User: The target is the host attachment protein from Coxiellaceae.

Target sequence: MNGHIWILVADSNKARIYAAYKAKLFLPEANENTVALVSEFNHPASRKHDRELVSDSSGRYRSTGVGSDTFDTPTDPKRHEEDIFAAQLCKVLHEGFYAKKFEELILIAPPVFLGMLNKHAARMNGLANAINVTVEKDYIDLNERELVKQLQTHI

Starting binder: QPPNKLRLLEAEVDISMAEKLDRFLKSIRRELREEGEGLYVGRRRKNKRSRKVRYRIVIEGPDEIAREYYRSISFFVERLNERERRRRRR

Modelled complex:
């Protein structure tokens, strides 16, 4: 038994899911063992798009011309891949929620990626209602001890 | 099998923090219920004009469990009150 809450710590490249008991998170002696790692994710496509950054800033002229109010709003391939990653993470969360592996969810991610997570979670039956707390921070590089200390400040 | 103990925790928070404390206590009650234990909560304002909400929290369980949950709730209340004091400094 690892607890009734799940904590997603994510950015656009990586994610980790931890499990915890609410009461144990808020003990002064809480430590690295207070959270248990459930799973890890890496989004490799983000690393493969350095070449596209060179080309996507080209300032390429829109040549289509039908309708003068057509605006060039190029799809950012990096944003697209980030949105795919967010959807995949929410699918994992939804599967855990449906399997009753947690009742409450804490989401921790930088603002833009957190917005993507919330958008996808809202489309998944019941998942958005399980979200107890959101934290607009990039904590992916924190170890468990550091994560527990930060969790105690945000809840 | 040792008899359950009742531990009384009295706490006071600013009304702006009451919703957060209520949500926390709901989670704690759920965890205790799964262990066959109990949490009982009464709350009220001291009077109509007070910004303070008083809580009487009774933790029912074996002494070690009741003590652990008492300390957890106490710590959370301290954090809420510290956050409220910090919020008011400006």
């Amino acid at each position: 038994m690892n607890g009734h809450i799940w904590i997603l710590v994510a950015d656009s490249n990586k994610a980790r899911i931890y499990a915890a008991y609410k009461a144990k998170l808020f003990l002064p002696e809480a430590n690295e063992n207070t959270v248990a790692l459930v799973s890890e994710f890496n989004h490799p496509a983000s690393r493969k798009h350095d070449r596209e950054l060179v080309s996507d800033s080209s300032g390429r002229y829109r040549s289509t011309g039908v309708g003068s109010d057509t605006f060039d709003t190029p799809t950012d391939p990096k944003r697209h891949e980030e949105d795919i990653f967010a959807a995949q993470l929410c699918k994992v969360l939804h599967e855990g929620f449906y399997a009753k592996k947690f009742e409450e969810l804490i989401l921790i991610a930088p603002p833009v990626f957190l917005g993507m997570l919330n958008k996808h979670a809202a489309r998944m039956n019941g998942l958005a209602n399980a979200i107890n707390v959101t934290v607009e921070k990039d904590y992916i590089d924190l170890n468990e001890r550091e994560l527990v200390k930060q969790l105690q400040t945000h809840i | 099998q040792p008899p359950n103990k009742l531990r009384l925790l009295e706490a006071e928070v600013d009304i702006s923090m009451a919703e957060k404390l209520d949500r926390f206590l709901k989670s704690i009650r759920r965890e205790l219920r799964e262990e066959g234990e109990g949490l009982y909560v009464g709350r009220r304002r001291k009077n109509k004009r007070s910004r303070k909400v008083r809580y009487r929290i009774v933790i029912e369980g074996p002494d070690e469990i009741a003590r652990e949950y008492y300390r957890s709730i106490s710590f959370f209340v301290e954090r809420l009150n510290e956050r409220e004091r910090r919020r008011r400094r400006r």

Advisor: All structures and changes in binding described here are a model's predictions, not measurements.

User: What does Arg83Leu do in the binder's second helix?

Advisor: By the model, the variant is far more likely to bind, and it becomes the parent. Arg83 hydrogen-bonds to the backbone of target Ile155, whereas Leu83 makes no lasting contact. Binder Lys20 takes over that bond and Arg79 settles against Ile155, although Glu68 loses target Lys24 and Leu27. The benefit may come from letting neighbors rearrange.

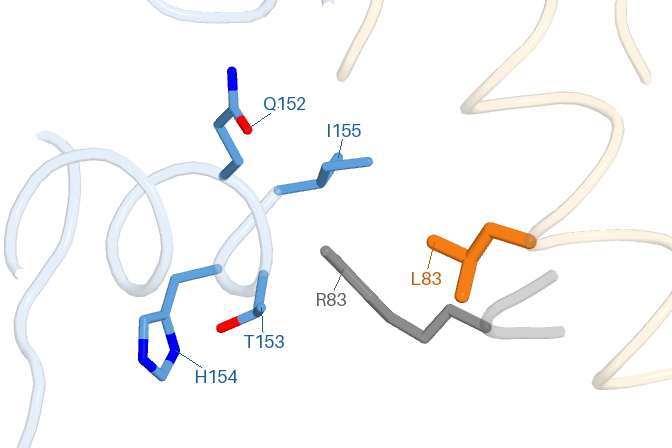
Arg83Leu near target Gln152, Thr153, His154 and Ile155, with the old side chain gray, the new one orange and target residues blue. Dashes in these pictures mark polar contacts in a single prediction; only those that persist from model to model count as bonds in the text.

User: And Arg90Gln, at the binder's tail?

Advisor: The predicted chance of binding is about the same. Neither side chain engages the target, so the parent stays.

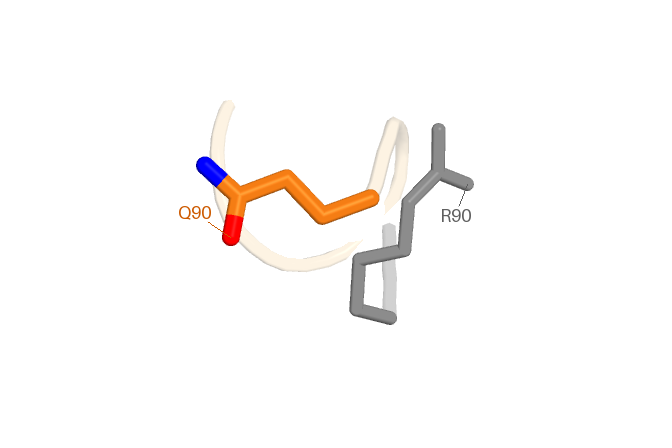
Arg90Gln, with no target residue close enough to draw.

User: What about Glu31Asp in the binder's first helix?

Advisor: Binding becomes far less likely, by the model. Glu31 rests against target Tyr21 and Lys22 and hydrogen-bonds to the backbone of Lys22 and Ala23. The variant cannot be placed with confidence. Aspartate keeps the charge but is one carbon shorter, so it probably cannot reach that backbone.

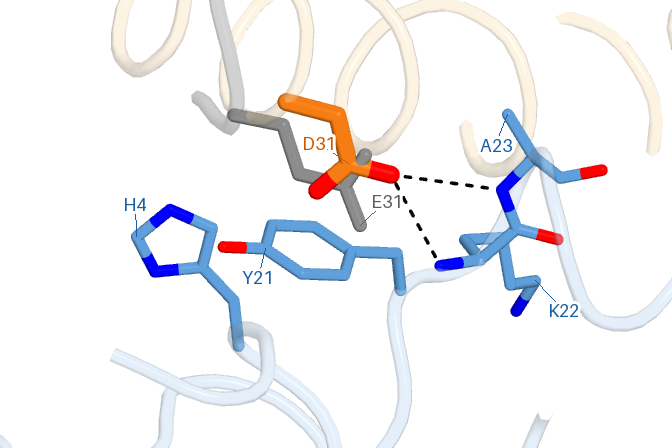
Glu31Asp beside target His4, Tyr21, Lys22 and Ala23.

User: How does Arg79Gln fare in the second helix?

Advisor: The model makes it far more likely to bind, so the new parent carries Leu83 and Gln79. Glutamine keeps arginine's hydrogen bond to the backbone of target Gln152 but gives up touching Ile155. Binder Lys20 now lies against Ile155, and Glu68 regains its salt bridge to target Lys24 and its contact with Leu27. A smaller, neutral side chain may let the helix seat better.

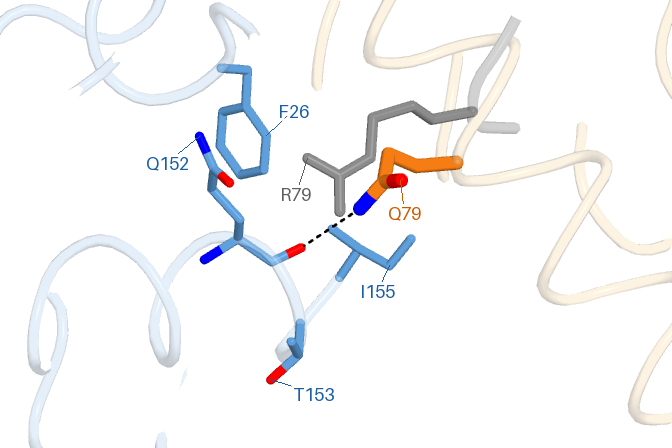
Arg79Gln with target Phe26, Gln152, Thr153 and Ile155.

User: What happens with Glu35Arg, in the loop after the first helix?

Advisor: This variant is less likely to bind, by the model. Glu35 only grazes target Tyr21, and arginine finds no partner. Such a small contact hardly explains the loss, though the reversed charge may contribute.

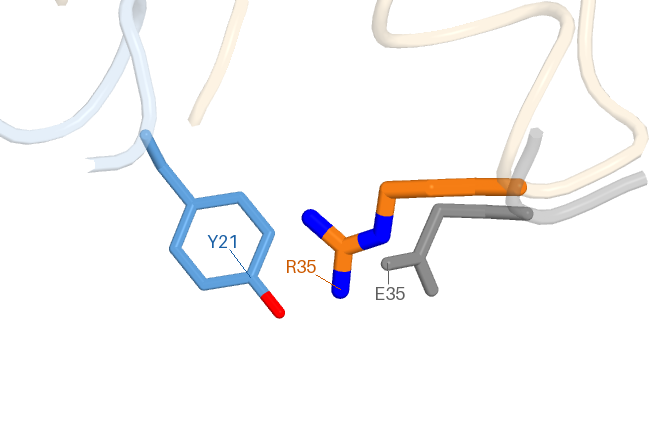
Glu35Arg near target Tyr21.

User: And Arg71Phe in the second helix?

Advisor: The model rates it far less likely to bind. Arg71 forms a salt bridge with target Glu29, which an uncharged ring cannot replace. The variant has no reliable docked position, suggesting that this charge pair helps anchor the binder.

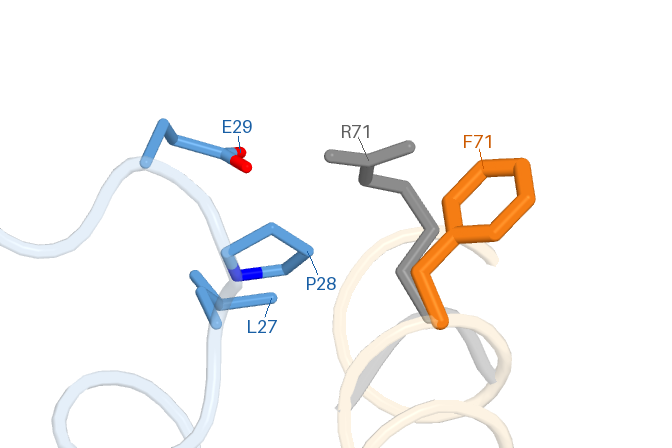
Arg71Phe, laid onto the parent's pose, with target Leu27, Pro28 and Glu29.

User: What if Arg71Glu and Gln79Glu go into that helix together?

Advisor: Together they leave the design far less likely to bind, by the model, and its placement is uncertain. Glu71 would face target Glu29 with a like charge, while Glu79 would lack the amide that can donate a hydrogen bond to the backbone of target Gln152. Either could hurt, and this variant cannot separate them.

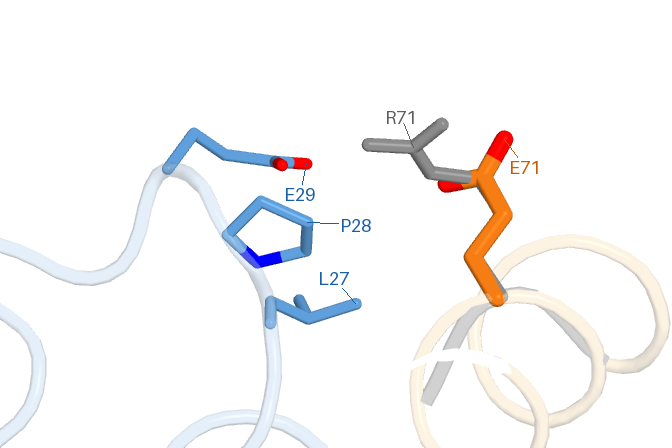
Arg71Glu, laid onto the parent's pose, with target Leu27, Pro28 and Glu29.

User: How about Ser27Ile in the first helix, with Gln79Arg in the second?

Advisor: Predicted binding is far less likely. Ile27 still touches target Lys22 and adds Glu103, but loses serine's hydrogen bond to Glu104. Arg79 keeps the bond to target Gln152 and returns to Ile155. Binder Arg23 gains a hydrogen bond to target Asn132, yet Phe24 loses target Phe26 and Glu68 loses its salt bridge. Since this undoes a favorable replacement, Ile27 cannot be singled out for blame.

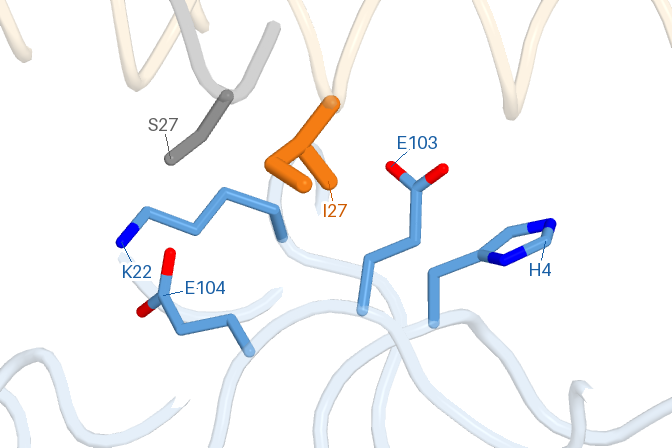
Ser27Ile among target His4, Lys22, Glu103 and Glu104.

User: What does Ile28His do in the first helix?

Advisor: By the model, it makes binding far less likely. Ile28 fits against target Lys22 and Ala23, and with histidine no dependable arrangement emerges. A polar ring probably suits the methyl of Ala23 and the carbon stalk of Lys22 poorly.

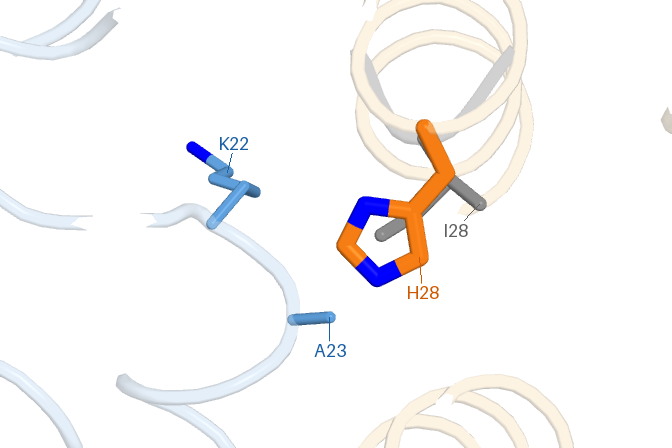
Ile28His, laid onto the parent's pose, beside target Lys22 and Ala23.

User: And Glu31Ala, in the same helix?

Advisor: This one is also far less likely to bind, and the model cannot settle on a pose. Alanine has no carboxylate to bond with the backbone of target Lys22 and Ala23. Taken with aspartate, this suggests the position needs both reach and a hydrogen-bond acceptor.

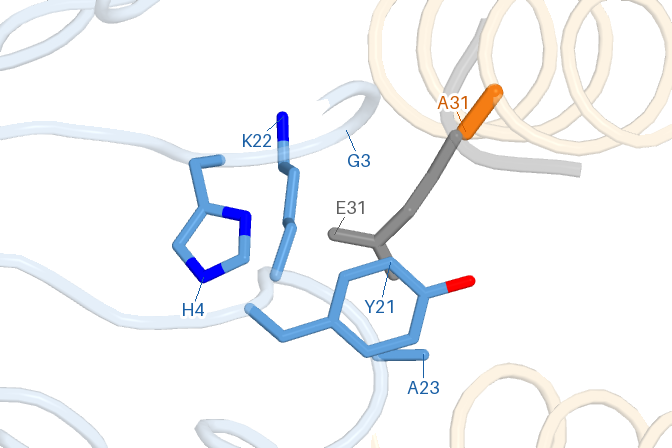
Glu31Ala with target Gly3, His4, Tyr21, Lys22 and Ala23.

User: What about Ser72Val in the second helix?

Advisor: The modelled likelihood of binding falls sharply. Ser72 nestles against target Ala23 and Leu27 and hydrogen-bonds to the backbone of Ala23 and Phe26. Valine lacks the hydroxyl and adds a branch where space is probably tight. The variant's position on the target is unresolved.

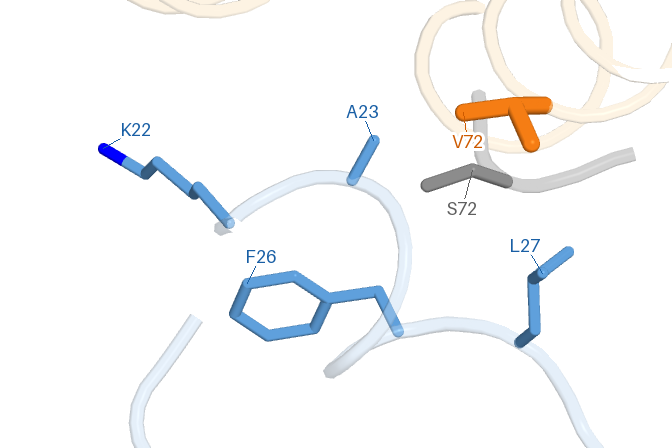
Ser72Val beside target Lys22, Ala23, Phe26 and Leu27.

User: How does Leu39Arg fare, in the binder's second strand?

Advisor: It is less likely to bind, by the model. Neither residue holds a contact with the target, so the interface does not explain this. An effect on the binder's own fold is possible.

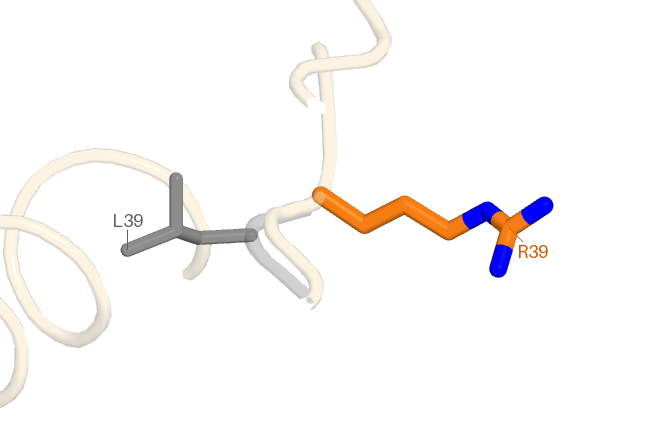
Leu39Arg, with the old binder laid onto the new pose and no target residue close enough to draw.

User: And Tyr69Phe with Asn81His, both in the second helix?

Advisor: The pair is more likely to bind, by the model, and both join Leu83 and Gln79 in the parent. Phe69 touches target Ala23 as tyrosine did, while position 81 stays clear of the target. Binder Glu34 no longer sits near the like-charged target Glu103, and Phe75 loses target Leu27. Less repulsion or a less polar ring may help, but neither replacement can be credited alone.

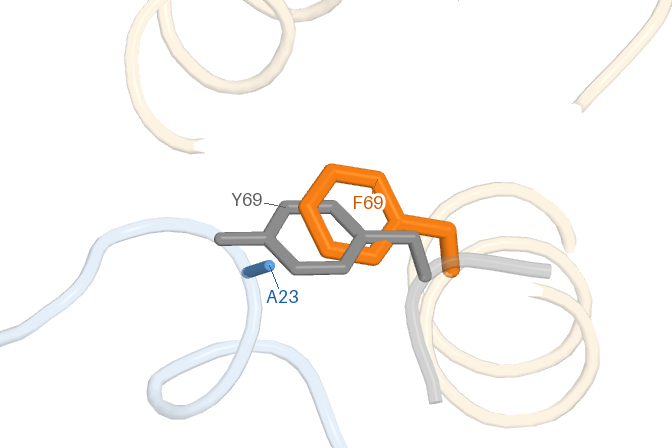
Tyr69Phe next to target Ala23.

User: What happens with Ile28Arg in the first helix?

Advisor: The model finds it far less likely to bind and gives no trustworthy placement. A long, positive side chain replaces the isoleucine lying against target Lys22 and Ala23. Like the histidine result, this points to a need for compact, nonpolar packing.

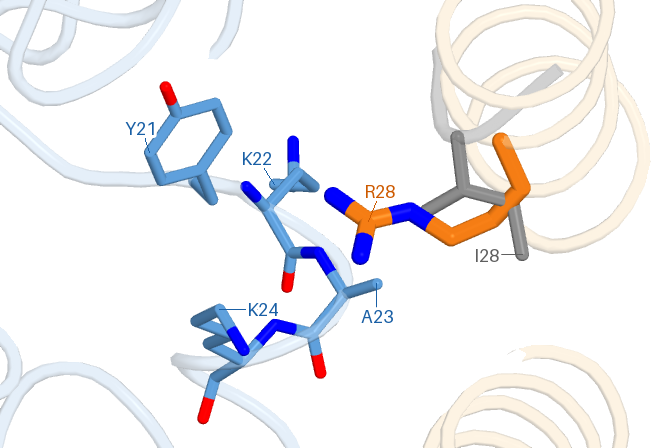
Ile28Arg, laid onto the parent's pose, with target Tyr21, Lys22, Ala23 and Lys24.

User: What about Arg71Glu with Phe76Arg in the second helix?

Advisor: Binding is far less likely by the model, with the docking left in doubt. The salt bridge to target Glu29 would be lost, and a charge would replace the ring that meets target Phe26 and Ile155. Every variant lacking Arg71 fares badly, so the cost of Arg76 itself is unknown.

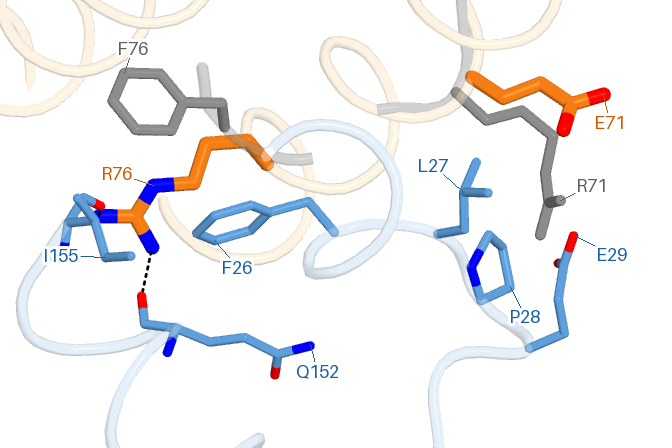
Phe76Arg and Arg71Glu with target Phe26, Leu27, Pro28, Glu29, Gln152 and Ile155.

User: And Arg23Glu in the first helix?

Advisor: By the model, it is about as likely to bind as the parent, which stays. Arg23 only brushes target Asn132, and glutamate has no lasting contact, so this edge position seems to tolerate either charge.

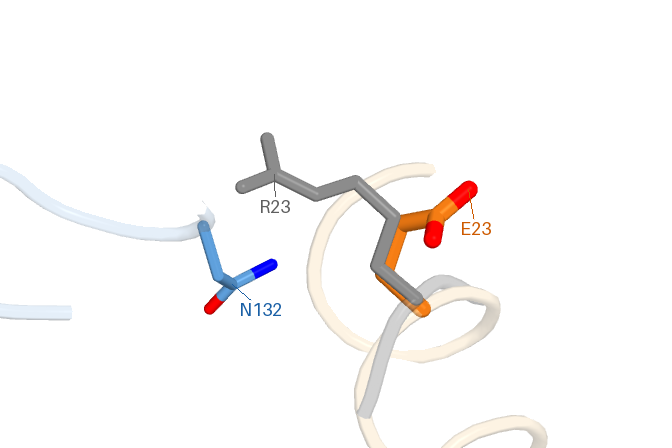
Arg23Glu near target Asn132.

User: How do Asn4Arg and Arg33Lys fare, both in binder loops?

Advisor: The predicted chance of binding is essentially unchanged, and neither is kept. Position 4 is away from the target either way. Lys33 loses arginine's salt bridge to target Glu103, while binder Arg23 gains a hydrogen bond to target Asn132. That bridge may be dispensable, or its loss offset.

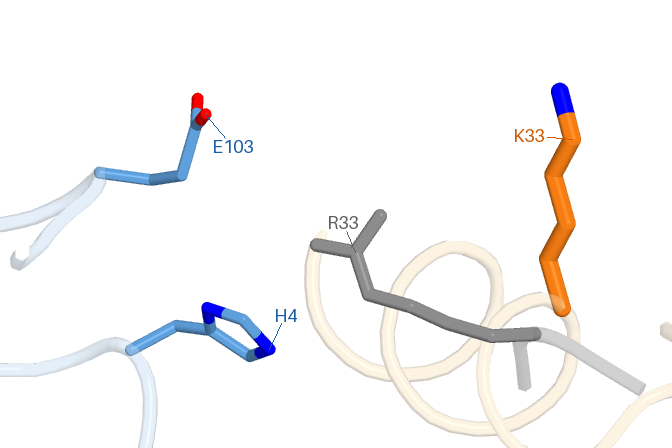
Arg33Lys near target His4 and Glu103.

User: Which design is best overall?

Advisor: The one carrying Tyr69Phe, Arg79Gln, Asn81His and Arg83Leu. By the model, it is far more likely to bind than the starting design, and its interface is confidently predicted.

Final binder: QPPNKLRLLEAEVDISMAEKLDRFLKSIRRELREEGEGLYVGRRRKNKRSRKVRYRIVIEGPDEIAREFYRSISFFVEQLHELERRRRRR

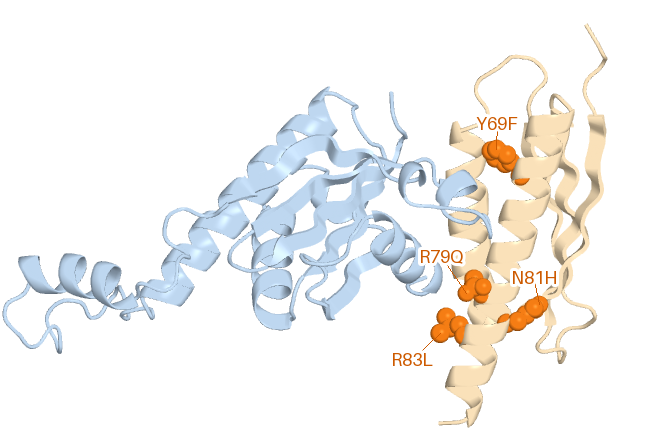
The final complex, with the target pale blue, the binder pale orange and side chains that differ from the start as orange spheres.

User: What does this target want from a binder?

Advisor: The predictions favor two helices gripping the target's stretch from Tyr21 to Glu29. The clearest needs on the binder are a full-length glutamate at 31 and a small hydroxyl at 72 for bonding to the target's backbone, a compact nonpolar side chain at 28, and arginine at 71 opposite target Glu29.

Binder Phe24, Phe75 and Phe76 surround target Phe26, Phe69 covers Ala23, and Lys20 and Leu80 meet Ile155. Binder Ser27, Arg30 and Glu68 pair with target Glu104, Glu103 and Lys24, respectively. These contacts are not tested individually.

Near the target's C-terminal end, the model prefers glutamine at binder position 79 and leucine at 83 to arginines. It disfavors shortening Glu31, putting valine at 72, placing bulky polar groups at 28, removing the positive charge at 71, and introducing arginine at 35 or 39.